# A minibinder against a probable Bacillus N-acetyltransferase

The surface covered by the binder ran from a stretch of helix and loop, bearing aromatic and nonpolar side chains, to strands rich in charged residues. It belonged to probable N-acetyltransferase 14 from an unclassified Bacillus, of which the sequence below may be one domain.

Target sequence: MSVETMKIEPVTVHNVAEARQLVLNGLLDYFAELDKNMNPDLYGILQTYTQPGSLFVVGIIGNSVVATGAFYKERDKTARICRMSVAKTHRRKGLAKQILDFLEMKAIEFGFEQLVIETTVGWEKPIKLYKSHGYHVTHIAHGEVHLQKSLIY

Starting binder, 63 residues: MENPRLTEIIPLDDGTLVLVVEAEAPVRTRDGEEVRLRFRFFFYVRDGRLLSPPVRSGTFRLD

Folding the sequences together gives this model.
Amino acid sequence: MSVETMKIEPVTVHNVAEARQLVLNGLLDYFAELDKNMNPDLYGILQTYTQPGSLFVVGIIGNSVVATGAFYKERDKTARICRMSVAKTHRRKGLAKQILDFLEMKAIEFGFEQLVIETTVGWEKPIKLYKSHGYHVTHIAHGEVHLQKSLIY
Amino acid sequence: MENPRLTEIIPLDDGTLVLVVEAEAPVRTRDGEEVRLRFRFFFYVRDGRLLSPPVRSGTFRLD
């Protein structure tokens, strides 16, 4: 493994455009083109993810954003994880796990008691990642797998 | 976006309302298929004002 350690920090005005593009590039693996109306939060990341109970982080190696992840408050004690991405050149190196670990730590610090995730049915690798971190499937609806993890014991 | 519908209103303890809206749209996949997808949007409203662009739920490929 390369010794360049990924630094995880909240997105800033200086790297938000790079972070947006990384998330959009991941979506282009599935969609032929992207409509801004499909992802309105990506065109207002700073406004969206500075609301109370929200966080958008970037993973940086050298001067490049190579990973992202976010959560937002859905209910008083529940946050929803979203916008997880890893640059194609840095995949299979455990970076998504590092982002997820960081987000879970921050969610606990914010006082959340549970995390929820929604992902596409049939996307086995994201589902395996979340299950390996203690998430369990609660239901499947409308082509989406819904997963949950309790943050309290 | 077609057939928008409010599916849930979640009051938060700070006075914010989370409005959950579902809608549908045709999208083209990378392999050229046109499919109809269901989108879920979370609107954060306080004092009659939208606080940010709405959030679309979901995740995408990590691999």

All structures and binding effects described here were predicted by computation, and none was measured. Each round applied one or two edits to the binder and was compared with the best design so far, initially the starting one.

1. The first round combined D13→N and R38→E. The binder's loop residue D13 had formed a salt bridge with target K73 while lying near the like-charged D76, and strand residue R38 had hydrogen-bonded to target H142. Predicted affinity was about the same, and neither edit was kept. N13 lost the salt bridge but also the repulsion, which may have cancelled out, while E38 still bonded to H142.

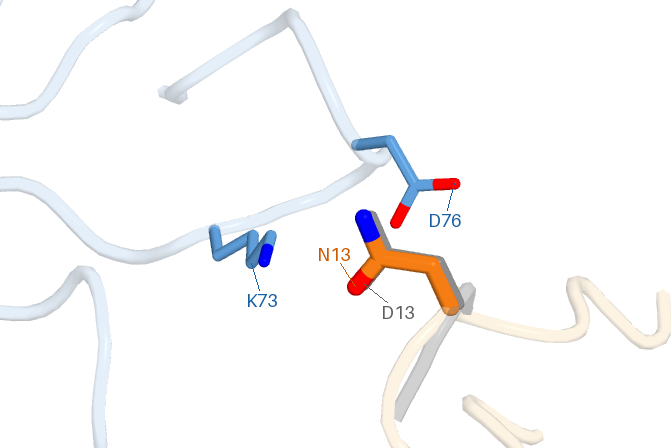
Binder edit D13→N beside target K73 and D76, with the old side chain gray, the new one orange and target residues blue. Dashes in these pictures mark polar contacts in a single prediction; the description keeps to bonds found in a majority of the models.

2. R28→N was paired with P54→K. In the binder's second strand, R28 had rested on target A32 and bonded to it backbone to backbone; loop residue P54 had lain against target P40 and made a similar bond with D41. The modelled interface deteriorated sharply, and the pair was dropped. Both backbone bonds survived, but N28 no longer packed against A32, and contacts around K54 shifted. Losing the rigid proline may have unsettled the loop, though the two edits could not be separated.

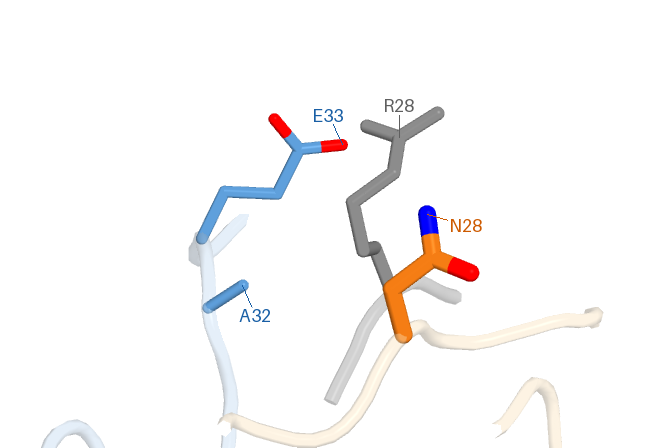
Binder edit R28→N near target A32 and E33.

3. L51→A and R61→N shortened two binder side chains. The loop backbone at L51 had hydrogen-bonded to target Q51, and R61, in the fourth strand, had only grazed target D29, Y30, R91 and W123. By the model, the design was about as likely to bind as before, and it was set aside. A51 merely brushed target Q47 and Q51, and N61 found no lasting partner, suggesting that neither original side chain contributed much.

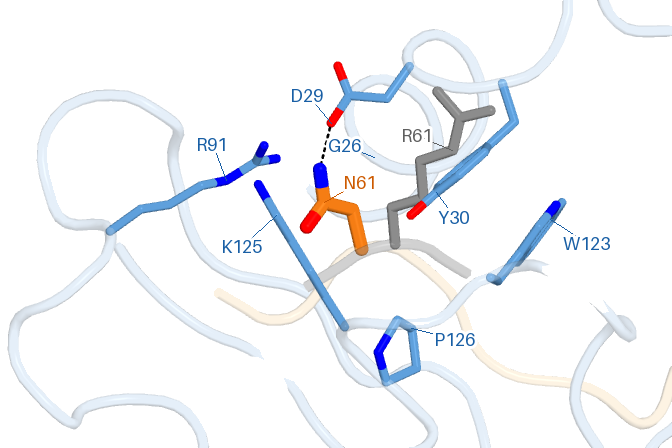
Binder edit R61→N with target D29, Y30, R91 and W123 among the residues shown.

4. F42→I replaced a ring in the binder's third strand that had lain against target Y72 and E74. Predicted affinity hardly moved, so F42 stayed. I42 touched only Y72, which also gained a hydrogen bond from binder S57. An aromatic ring appeared dispensable here.

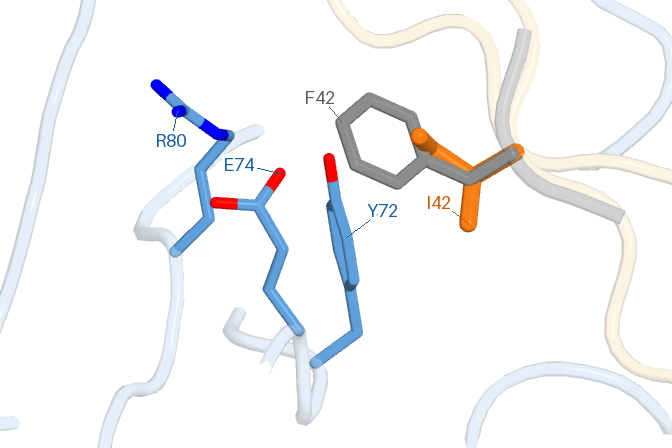
Binder edit F42→I beside target Y72, E74 and R80.

5. V55→I added one carbon to a side chain in the binder's fourth strand that had contacted target D41 and Y72. The edit was predicted to stabilize the complex and became part of the best design so far. I55 kept both contacts and also reached target T48. Isoleucine probably filled spare room while retaining the branched shape that suits a strand.

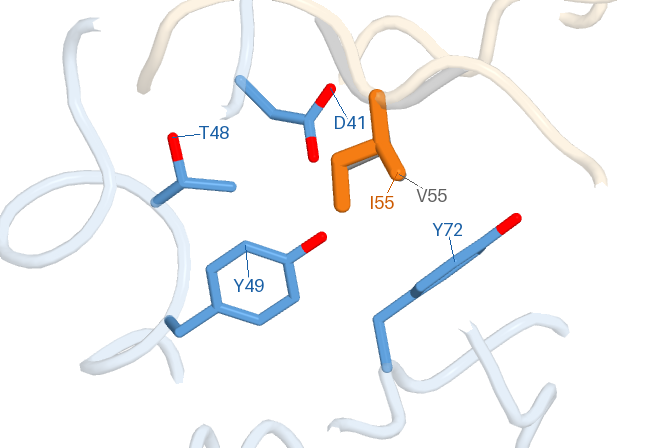
Binder edit V55→I among target D41, T48, Y49 and Y72.

6. Next came R38→Q with R56→K. Binder R38 had bonded to target H142. R56, in the fourth strand, had hydrogen-bonded to target N39, to the M38 backbone and, through its own backbone, to D41, while lying near the positive R83. The modelled interface was no better or worse overall, and the edits were not retained. Q38 preserved the H142 bond, whereas K56 kept only the bond to D41. Less crowding of positive charge near R83 may have offset the lost bonds.

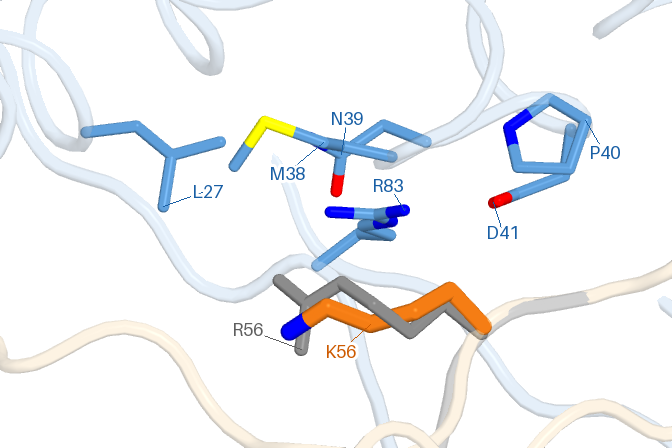
Binder edit R56→K near target M38, N39, D41 and R83.

7. P54→I changed only the binder proline that had met target P40 and D41. Predicted affinity was lower, and proline remained. I54 made the same contacts, but neighboring binder S52 left target Q47 and T48 for Q51. Since both replacements at position 54 came with rearranged loop contacts, proline probably mattered for the backbone shape it imposed.

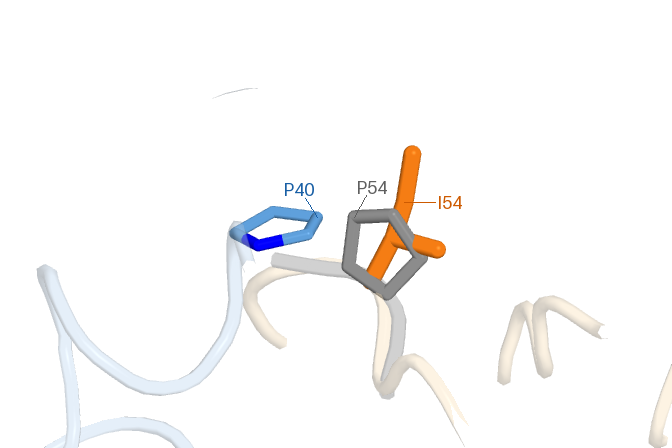
Binder edit P54→I against target P40.

8. L12→I accompanied R56→E. In the binder's first strand, L12 had packed against target K73 and R75, while R56 had bonded to target M38, N39 and D41. This design was less likely to bind, by the model, and was discarded. I12 retained both partners; E56 touched M38 but kept only the bond to D41. K56 had shed the same bonds without a net cost, so a negative charge near the acidic D41, or the altered shape at position 12, was a more plausible cause.

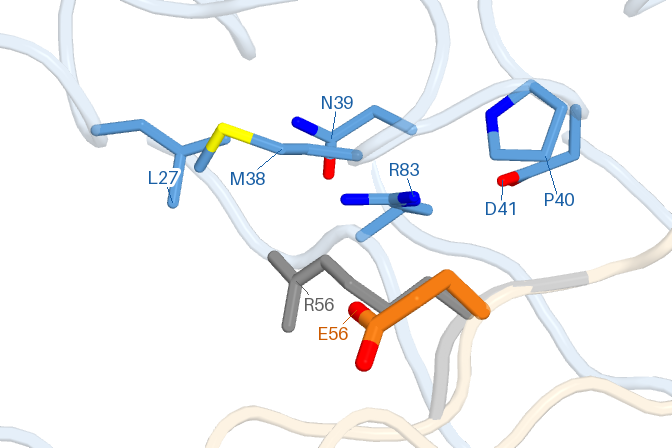
Binder edit R56→E near target M38, N39, D41 and R83.

9. L12→Y put an aromatic ring where the binder's leucine had rested on target K73 and R75. The modelled interface deteriorated, and the edit was rejected. Y12 hydrogen-bonded to the target backbone at K73 and E74 but lost R75, and adjacent binder D13 lost both its K73 salt bridge and its D76 backbone bond. The larger side chain seemed to have displaced this edge of the binder.

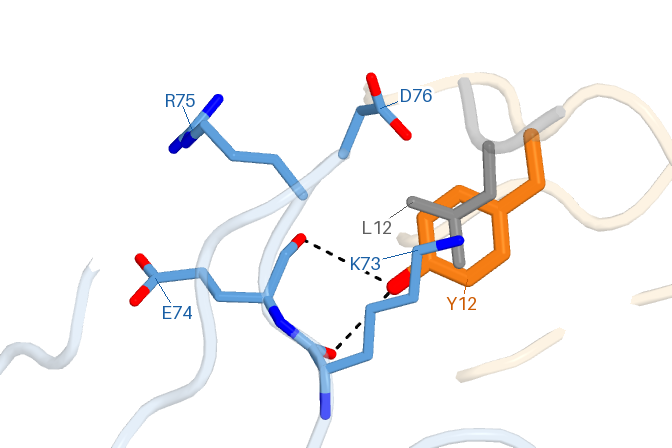
Binder edit L12→Y beside target K73, E74, R75 and D76.

10. D13→H removed the binder carboxylate that had paired with target K73 and sat close to D76. No appreciable change in affinity was predicted, and D13 was retained. H13 kept only the backbone bond to D76. As with asparagine, losing attraction and repulsion together apparently cost little.

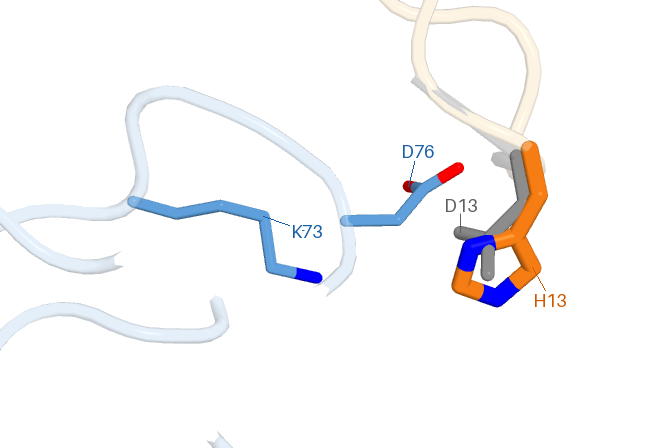
Binder edit D13→H near target K73 and D76.

11. L37→Q and F60→M altered the binder's third and fourth strands. L37 had lain against target F31, while F60 had no persistent partner in the best design so far. The pair was predicted neither to stabilize nor to destabilize the complex and was not carried forward. Q37 still touched F31, and M60 reached target M84. A gain at one site may have masked a loss at the other, or both may have mattered little.

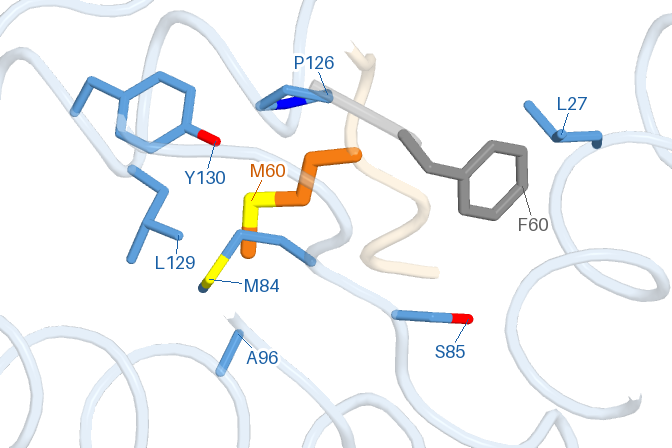
Binder edit F60→M with target L27, M84 and P126 among the residues shown.

12. R30→K exchanged positive residues in a binder loop. The arginine had bonded to the backbone of target L28, packed against Y30 and shared a backbone hydrogen bond with it. Predicted affinity stayed roughly level, and the edit was passed over. K30 kept both Y30 contacts and touched target D29 but lost the L28 bond, which therefore seemed unnecessary.

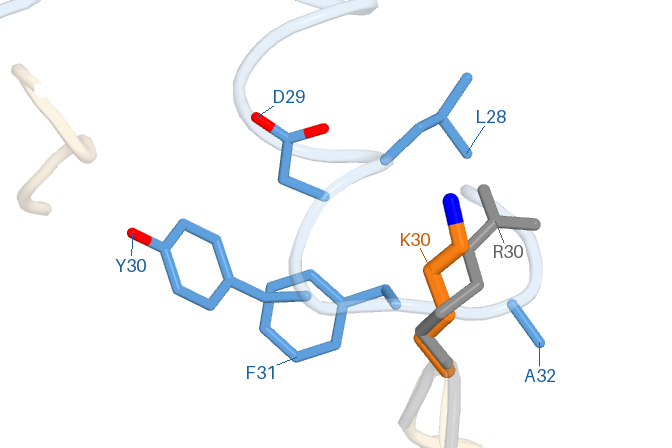
Binder edit R30→K along target L28, D29 and Y30.

13. R28→L and R61→M made two binder arginines nonpolar. In the best design so far, R28 had contacted target A32 and formed a salt bridge with E33, and R61 had bonded to target Y30. The likelihood of binding was little altered, by the model, and both arginines stayed. L28 of the binder preserved the packing and backbone bond at A32, while M61 settled against target M84, A96 and L129. Nonpolar contact may have replaced the lost polar interactions without surpassing them.

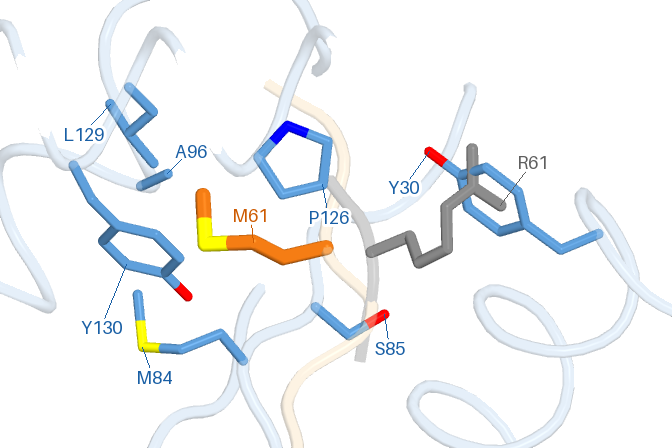
Binder edit R61→M near target Y30, M84, A96 and L129.

14. V27→D introduced a charge in the binder's second strand, where valine had packed against target F31 and M38. It was predicted to destabilize the complex and was not kept. D27 touched F31 but lost M38. A carboxylate between two nonpolar side chains probably gave up water without finding a compensating partner.

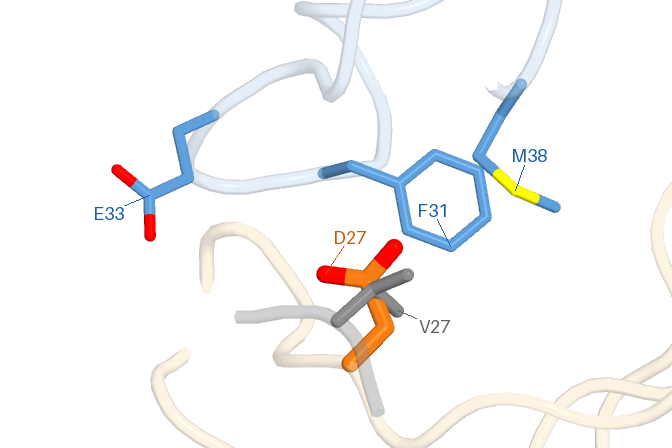
Binder edit V27→D beside target F31, E33 and M38.

15. R30→A was combined with T59→F. Binder R30 had engaged target L28 and Y30, and T59, in the fourth strand, had only skimmed target E118 and T119. Predicted affinity was higher, and both edits joined I55 in the best design so far. A30 kept the packing and backbone bond at Y30, and F59 lay against target F31. The new aromatic contact offered a likely explanation, but neither edit was tested alone.

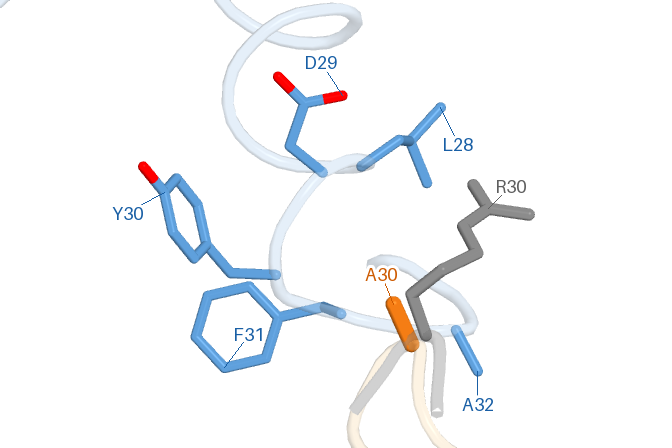
Binder edit R30→A along target L28, Y30 and F31.

16. R56→Q neutralized the binder residue that had bonded to target M38, N39 and D41 while lying near R83. The modelled interface was essentially as good as before, and arginine was left in place. Q56 preserved those bonds and the packing against M38 without the like-charge encounter. Positive charge thus appeared unnecessary here, although removing it brought no evident benefit.

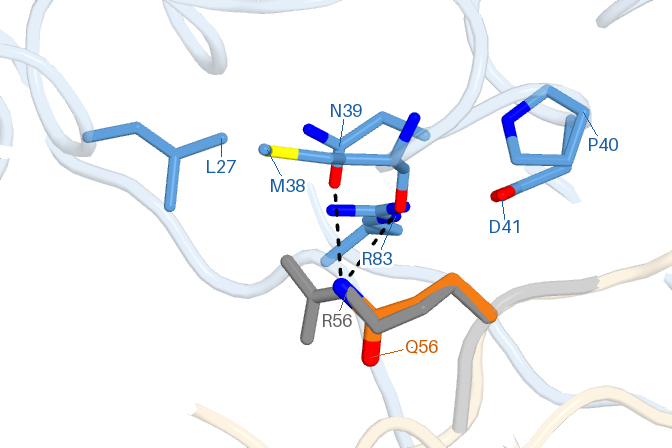
Binder edit R56→Q near target M38, N39, D41 and R83.

17. R40→H shortened a side chain in the binder's third strand that had formed a salt bridge with target E118. By the model, binding became less likely, and R40 was kept. H40 hydrogen-bonded to both E118 and E144 of the target. A mostly neutral histidine probably could not match arginine's attraction to this acidic patch.

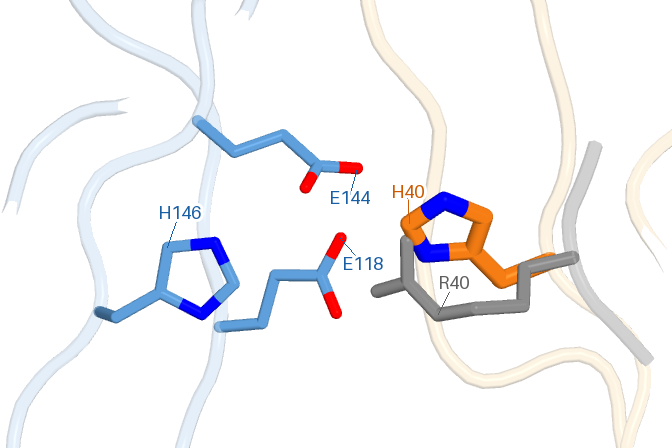
Binder edit R40→H facing target E118, E144 and H146.

The best design overall came from round 15 and carried V55→I, R30→A and T59→F. Its predicted affinity was much higher than that of the starting binder, and its interface was modelled with confidence.

Final binder: MENPRLTEIIPLDDGTLVLVVEAEAPVRTADGEEVRLRFRFFFYVRDGRLLSPPIRSGFFRLD

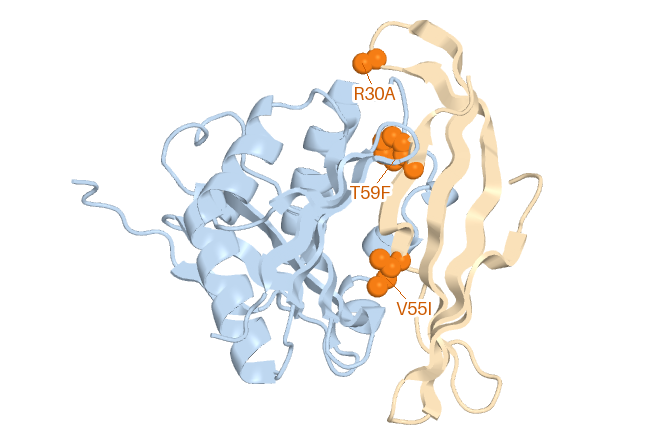
The final complex, with the target pale blue, the binder pale orange and side chains that differ from the start as orange spheres.

The predictions favored close nonpolar packing on this target. Binder position 55 did better with isoleucine, which fitted among target D41, T48, Y49 and Y72. Target F31 and M38 suited a nonpolar residue at binder position 27, and phenylalanine at 59, also against F31, was favored in combination with alanine at 30. Backbone hydrogen bonds from binder positions 28, 30 and 54 to target A32, Y30 and D41 persisted through substitutions, yet position 54 still preferred proline. On the target's charged strands, the predictions favored arginine at binder position 40 opposite E118, and leucine at 12 against K73 and R75.

Binder positions 13, 38, 42, 51 and 61 tolerated the replacements tried, and 56 accepted glutamine or, in a paired edit, lysine. The predictions argued against a carboxylate at 27, a bulky ring at 12, loss of proline at 54 and loss of the salt bridge at 40, and less certainly against an acidic residue at 56.